Client: Which surface of the target does this minibinder cover?

Consultant: A largely helical face, with adjoining loops, on a DUF982 domain-containing protein from Hyphomicrobiales. Every structure and binding change discussed here is computed, not measured.

Client: The target sequence is: MKPDMFETPVTILTGLGIPTPIHSVMHAYRFLLEWPTPIHDAAHAVALRACKAAIDCAIDPETARSVFVAFADRHDLLAPELGGIMAARNKQGSDPHLR

The 94-residue starting binder is: LELLRRMIARRLGLPFSDEETQFFLDAHINGDWSEKTLDRIEAIIAAKYKAKLAKEGDDGDTPAGRFRIKAIAFAKMAQLLAVLDRYLEIMRNN

Backbone model:
Amino acid sequence: MKPDMFETPVTILTGLGIPTPIHSVMHAYRFLLEWPTPIHDAAHAVALRACKAAIDCAIDPETARSVFVAFADRHDLLAPELGGIMAARNKQGSDPHLR
Amino acid sequence: LELLRRMIARRLGLPFSDEETQFFLDAHINGDWSEKTLDRIEAIIAAKYKAKLAKEGDDGDTPAGRFRIKAIAFAKMAQLLAVLDRYLEIMRNN
Repeated sequence: MKPDMFETPVTILTGLGIPTPIHSVMHAYRFLLEWPTPIHDAAHAVALRACKAAIDCAIDPETARSVFVAFADRHDLLAPELGGIMAARNKQGSDPHLR
Repeated sequence: LELLRRMIARRLGLPFSDEETQFFLDAHINGDWSEKTLDRIEAIIAAKYKAKLAKEGDDGDTPAGRFRIKAIAFAKMAQLLAVLDRYLEIMRNN
């Protein structure tokens, strides 16, 4: 089983507008599964398919990342880059989203 | 249709027929992005890229080649969606 980590996290705004770094294909896949899409959304469908393919080792994780970024960009989910501050905070293992 | 075909060719770096271009447009307009539609789009793009590799003398029938072709097809599908959105926006503003 190969690591599915992205070389650089994709930081998205979750449903509350909170910046959330996505570090892996599996995390992106779960986000897409939980995404509320009541109608046929092309960007969601393509991103979900790409992430599943990467989990199945049919494509590389960086390709799935690029497709997920396209989905996030289309839906205005991409957070402004604050660089290493968010990456360093997430790397410490803190979970600021625990309720 | 001619503008869309040119936009797709420029963005994806792959030539598509009028029939293929119309299929992409119809899927987008109808909002029909079922698994069957996605399978067909992926296959069309993969076939075009495989043909491009063959012209370059690259045998894409190895396991590594099939892996690469599939990855490229997914990247191109994302680009296709962006082009289709742009095209419809241009048509609406006209």

The first round makes A71Y and L81I in binder helix 4, where A71 rests on target I59 and T63, and L81 on target A42 and V46. Would binding suffer?

Consultant: Yes, predicted binding suffers greatly, so the starting design remains the current lead. No reliable pose emerges to show which mutation is responsible.

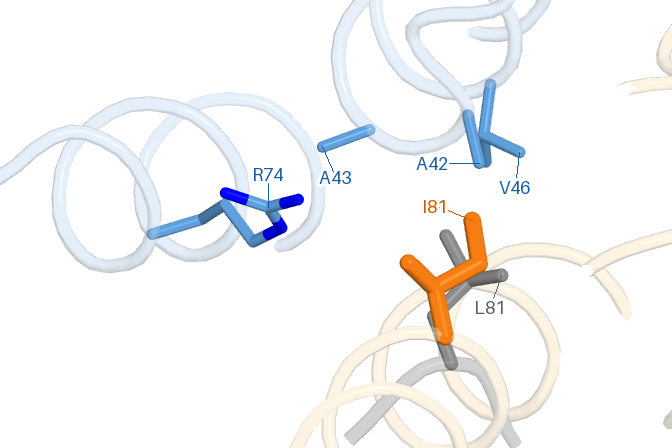
L81I is shown with the old side chain gray, the new one orange, and target A42, A43, V46 and R74 blue. Each close-up shows one of several predicted models, with close polar atoms joined by dashes; the discussion ignores those that don't recur across predictions.

Client: Is the binder improved by A71S with F74M? Its F74, also in helix 4, lies against target R49, A50, A53 and I59.

Consultant: It appears not; the prediction hardly changes. Serine adds hydrogen bonding to target D60, while methionine loses target A53. Like any tie, this is not carried forward.

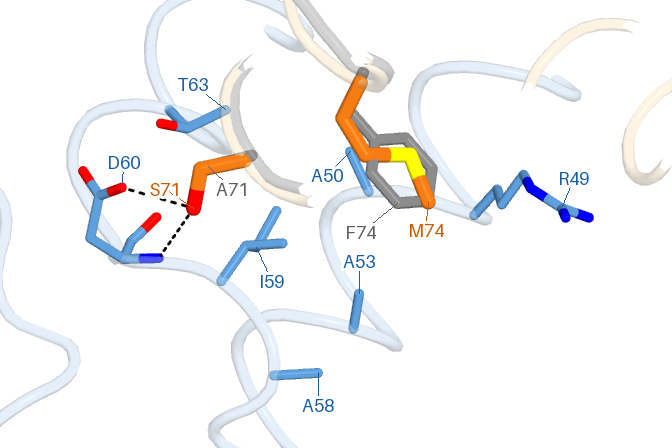
F74M and A71S are shown with target R49, A53, I59, D60 and T63.

Client: Suppose the current lead acquires W33T and A71N. Binder loop residue W33 touches target A42. Which way would binding move?

Consultant: Upward, the prediction says, and this becomes the current lead. Threonine meets target H40, A42 and A45. Asparagine keeps alanine's packing and hydrogen-bonds to target T63 and the D60 backbone. Its compact amide plausibly suits those polar groups, though either mutation could supply the gain.

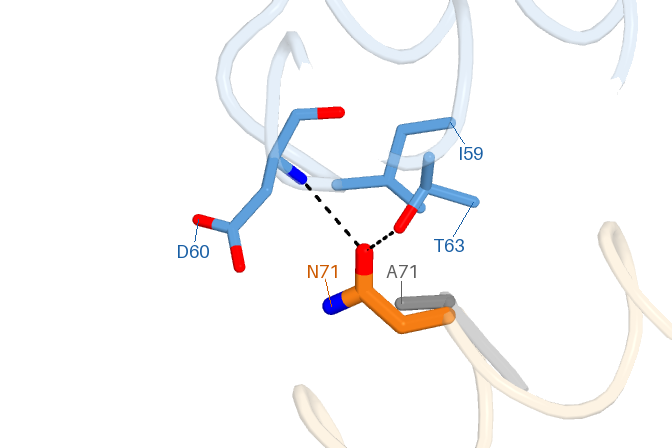
A71N is shown with target I59, D60 and T63.

Client: Is binding impaired by E35A with L81I? E35, in binder helix 3, forms a salt bridge with target R49.

Consultant: No, it is predicted to be preserved. The bridge goes, but binder D39 and E42 also pair with that arginine and may suffice. Isoleucine touches target A42, A43 and V46, and its tolerance here points suspicion at A71Y in the first round.

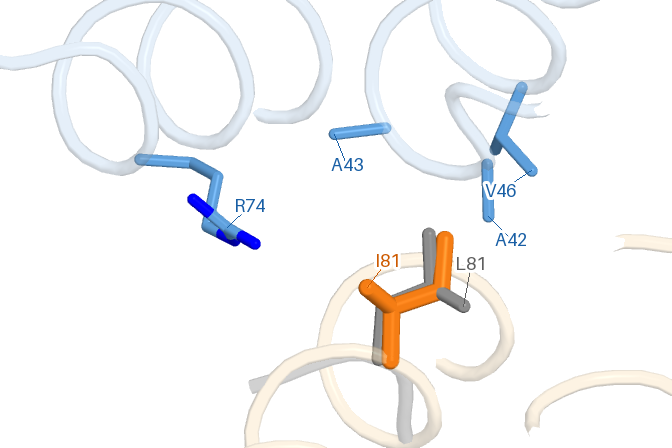
L81I is shown with target A42, A43, V46 and R74.

Client: If L1P and L81V were made, would binding suffer? Binder L1 has no lasting target contact, and L81 still sits on target A42 and V46.

Consultant: No, predicted binding improves greatly, and both mutations join the current lead. Valine touches target A42 and A43 and leaves V46, while proline finds no stable partner. A shorter side chain may let the helix seat better, but the contacts hardly explain so large a gain, and neither mutation is isolated.

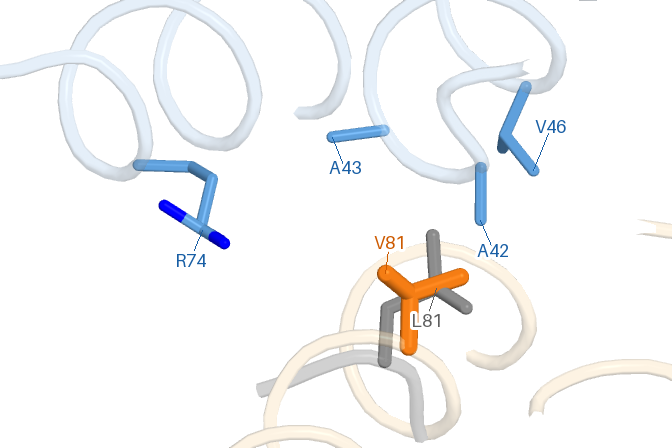
L81V is shown with target A42, A43, V46 and R74.

Client: Do N71R and A78M improve the binder? They replace the asparagine bonded to target D60 and T63, and a helix 4 alanine against target V67.

Consultant: It appears not; modelled binding worsens. Arginine trades the hydrogen bonds for a salt bridge with target D60, and methionine reaches target A43, V46, A47, V67, A70 and F71. Despite the wider contact, the added bulk may hinder a close fit.

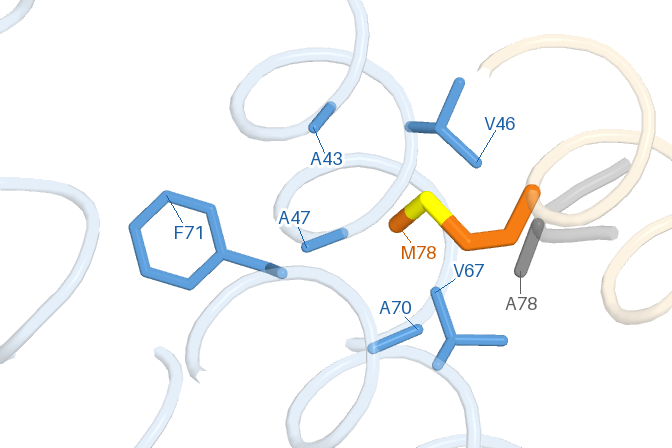
A78M is shown with target A43, V46, A47, V67, A70 and F71.

Client: Where would binding move with R5K and F67Y? R5, in binder helix 1, has no steady target partner; F67, in helix 4, covers target A58, I59 and D60.

Consultant: Probably nowhere; the prediction stays flat. Lysine is likewise unengaged. Tyrosine keeps the packing and hydrogen-bonds to target D60, perhaps merely replacing bonds to water.

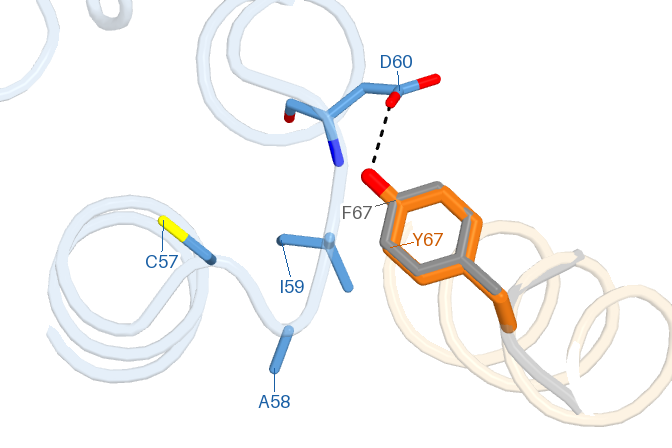
F67Y is shown with target C57, A58, I59 and D60.

Client: Is binding impaired by F67M with N71L? Both existing residues grip the target loop around I59 and D60.

Consultant: Yes, severely, in the prediction. Methionine reaches only target A58. Leucine touches target I59 and D60, but its side chain cannot hydrogen-bond. Together they probably loosen the hold on this loop.

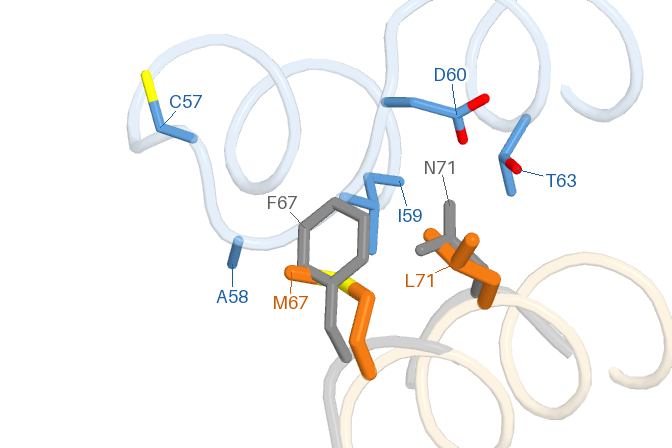
N71L and F67M are shown with target A58, I59, D60 and T63.

Client: Is the binder better with F74V and A75S? Its F74 spans target R49, A50, A53 and I59, while its A75 grazes target T63 and V67.

Consultant: It appears not; computed binding is about the same. Valine contacts target A50, I59 and T63, and serine only brushes target T63, S66 and V67. The aromatic ring seems dispensable.

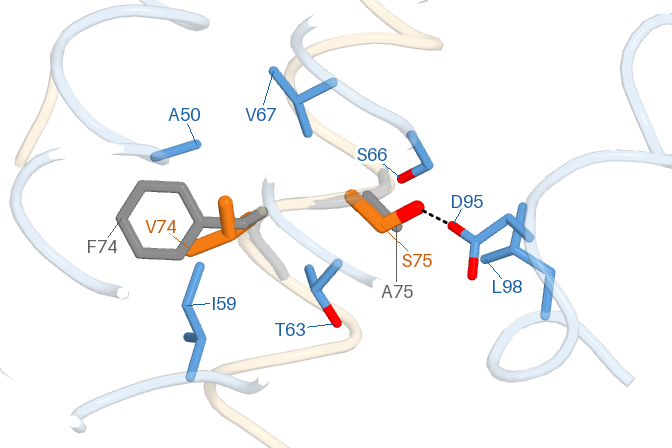
F74V and A75S are shown with target A50, I59, T63, S66 and V67, the old binder overlaid on the new pose.

Client: Suppose N71F and F74R replace the binder's amide and ring beside target I59. Which direction does binding take?

Consultant: Steeply downward, by prediction, with no trustworthy pose to inspect. Phenylalanine may crowd the target loop, and arginine may bring unwelcome positive charge near target R49.

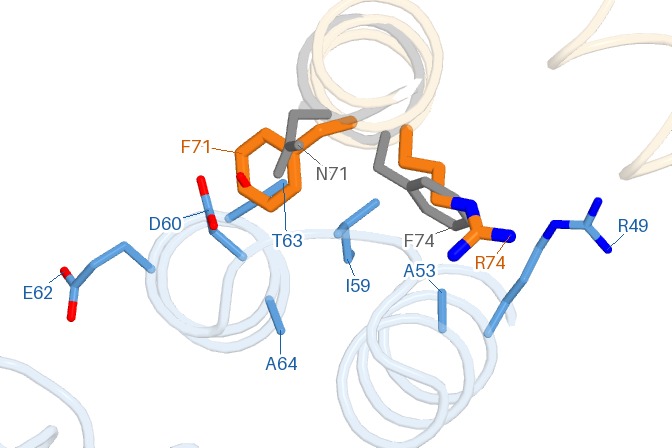
F74R and N71F are shown with target R49, I59, D60 and T63, the variant overlaid on the earlier design's pose.

Client: Would binding suffer under F67K and F74I, which remove both binder rings touching target I59?

Consultant: No, it is expected to hold steady. Lysine lies along target A58 and I59 and forms a salt bridge with D60; isoleucine retains target A50 and I59. Binder M77 picks up target R49, and binder N71 gains a hydrogen bond to target D60 while losing its packing against T63. These shifts may balance out.

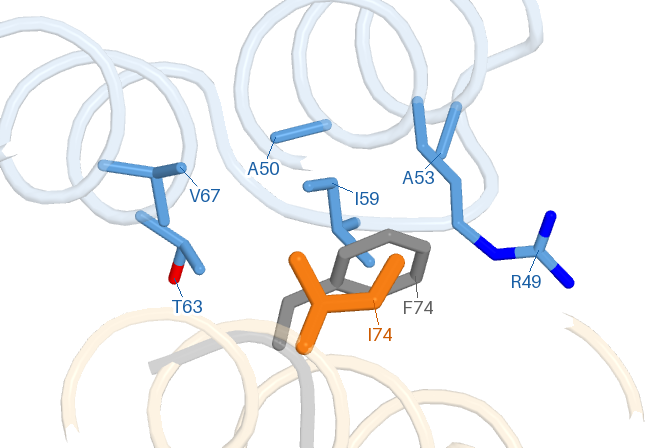
F74I is shown with target R49, A50, A53 and I59.

Client: Does D39Y with F67Y improve things? D39, in binder helix 3, pairs with target R49, and binder F67 covers the target loop.

Consultant: Apparently not; predicted binding stays level. Binder Y39 only skims target R49, binder Y67 again bonds to target D60, and binder L38 gains target A45. This salt bridge also looks expendable.

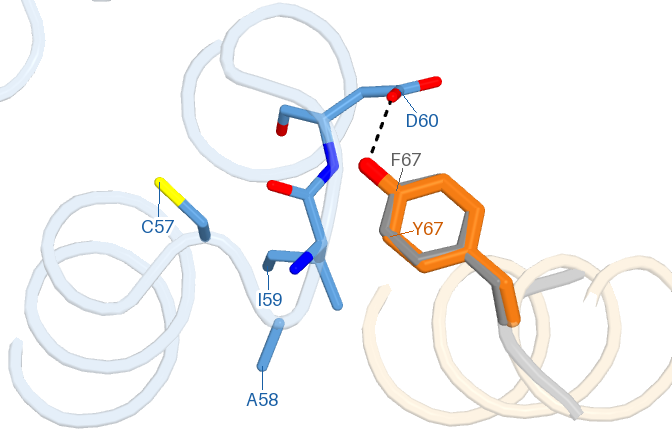
F67Y is shown beside target C57, A58, I59 and D60.

Client: Which way would F74I with M91L move binding? The ring leans on the target patch around A50, while M91, in binder helix 4, makes no persistent target contact.

Consultant: Neither way, according to the prediction. Leucine stays uninvolved. Isoleucine keeps target A50 and I59, and binder M77 again reaches target R49, possibly compensating for the ring.

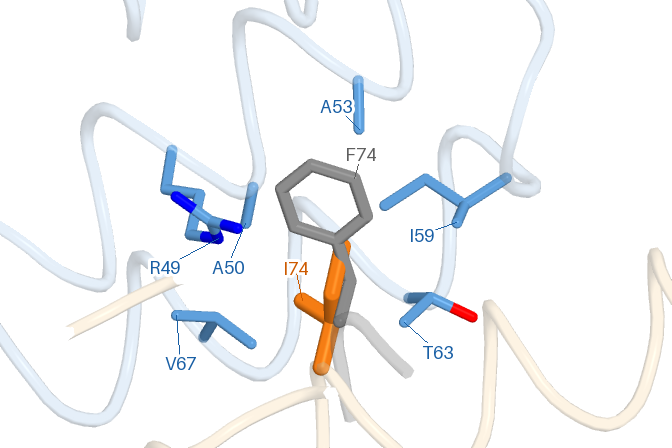
F74I is shown beside target R49, A50, A53 and I59.

Client: Is binding impaired by L38R with F74A? Both L38, in binder helix 3, and binder F74 press against target R49.

Consultant: Yes, predicted binding is badly impaired. Without a dependable pose, the cause is uncertain: arginine may repel target R49, and alanine may leave the nonpolar patch uncovered.

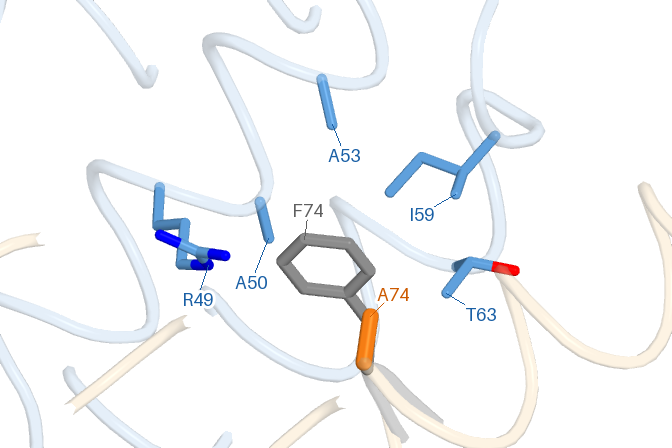
F74A is shown with target R49, A50, A53 and I59, the variant overlaid on the earlier design's pose.

Client: If F67K and F74L replaced the binder's rings flanking target I59, would binding suffer?

Consultant: No, modelled binding holds. Leucine touches target R49 and I59, lysine again pairs with target D60, and binder N71 adds a hydrogen bond to that aspartate. Moderate nonpolar bulk seems enough at binder position 74.

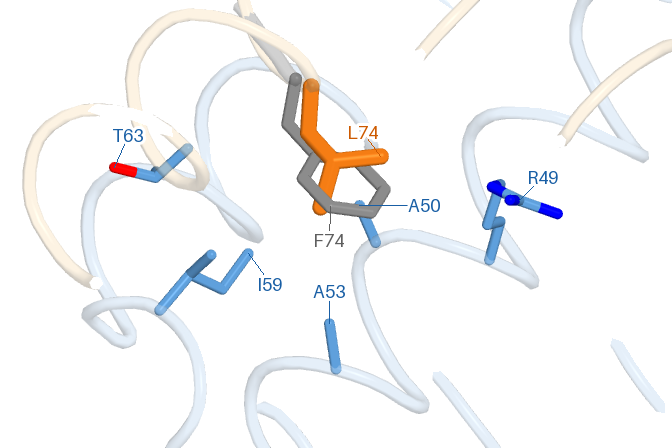
F74L is shown with target R49, A50, A53, I59 and T63.

Client: Is the binder improved by E35Q and D85W? Its E35 bridges to target R49, and its D85, in helix 4, both touches and bridges to target R74.

Consultant: It appears not; little changes in the prediction. Glutamine hydrogen-bonds to target R49, tryptophan lies against target R74, and binder L38 gains target A45. These contacts may offset the lost charge pairs.

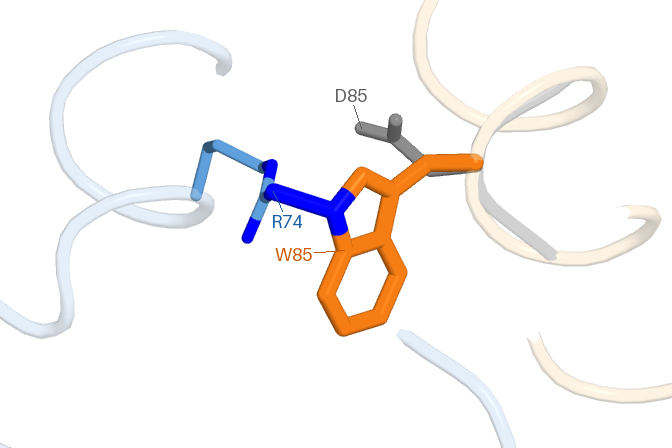
D85W is shown with target R74, the old binder overlaid on the new pose.

Client: Imagine L38Y and F67Y, changing the leucine on target R49 and the ring on the target loop. Where does binding go?

Consultant: Probably nowhere; it is computed to stay flat. Binder Y38 contacts target V46 and R49, and binder Y67 bonds to target D60, but binder E35 loses its salt bridge. Gains and losses may cancel.

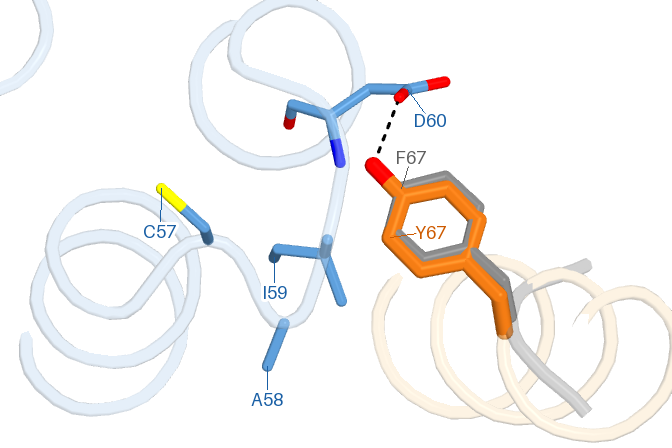
F67Y is shown against target C57, A58, I59 and D60.

Client: Is binding impaired by G31I and K70V? Binder loop residue G31 grazes target H40, and K70, in binder helix 4, rests on target A58 and I59.

Consultant: No, predicted binding is preserved. Isoleucine only brushes target H40 and D41, and valine keeps target I59, which may be sufficient.

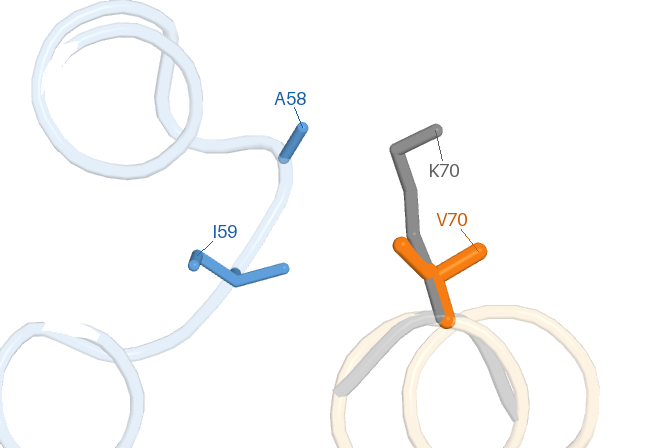
K70V is shown with target A58 and I59.

Client: Which design ranks best overall?

Consultant: The one carrying L1P, W33T, A71N and L81V, predicted to bind far better than the start, with a confidently modelled interface. Its sequence is: PELLRRMIARRLGLPFSDEETQFFLDAHINGDTSEKTLDRIEAIIAAKYKAKLAKEGDDGDTPAGRFRIKNIAFAKMAQLVAVLDRYLEIMRNN

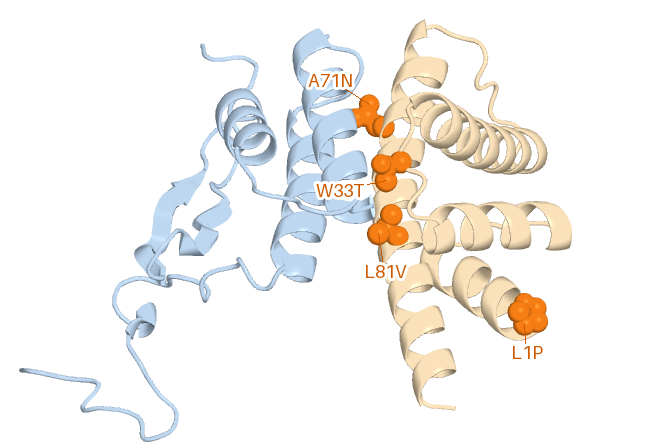
The final complex is shown with the target pale blue, the binder pale orange, and side chains differing from the start as orange spheres.

Client: What does this target want from a binder?

Consultant: The predictions favor a closely seated helix 4. At binder position 71, they prefer a compact side chain, with asparagine bonding to target T63 and the D60 backbone in the best design. Every variant with tyrosine, phenylalanine, leucine or arginine there fares worse, though always alongside another mutation. Binder position 74 suits a nonpolar residue of at least valine's size against target I59, and binder position 67 accepts an aromatic ring or lysine across the target loop.

The predicted gains come with binder T33 and V81 near target A42, although neither is tested alone. Acidic residues in binder helix 3 surround target R49, but individual bridges from E35 or D39 appear expendable, as does the one from binder D85. Besides bulk at binder position 71, the predictions advise caution with A78M, F67M, F74R, F74A and L38R, each seen only in a losing pair.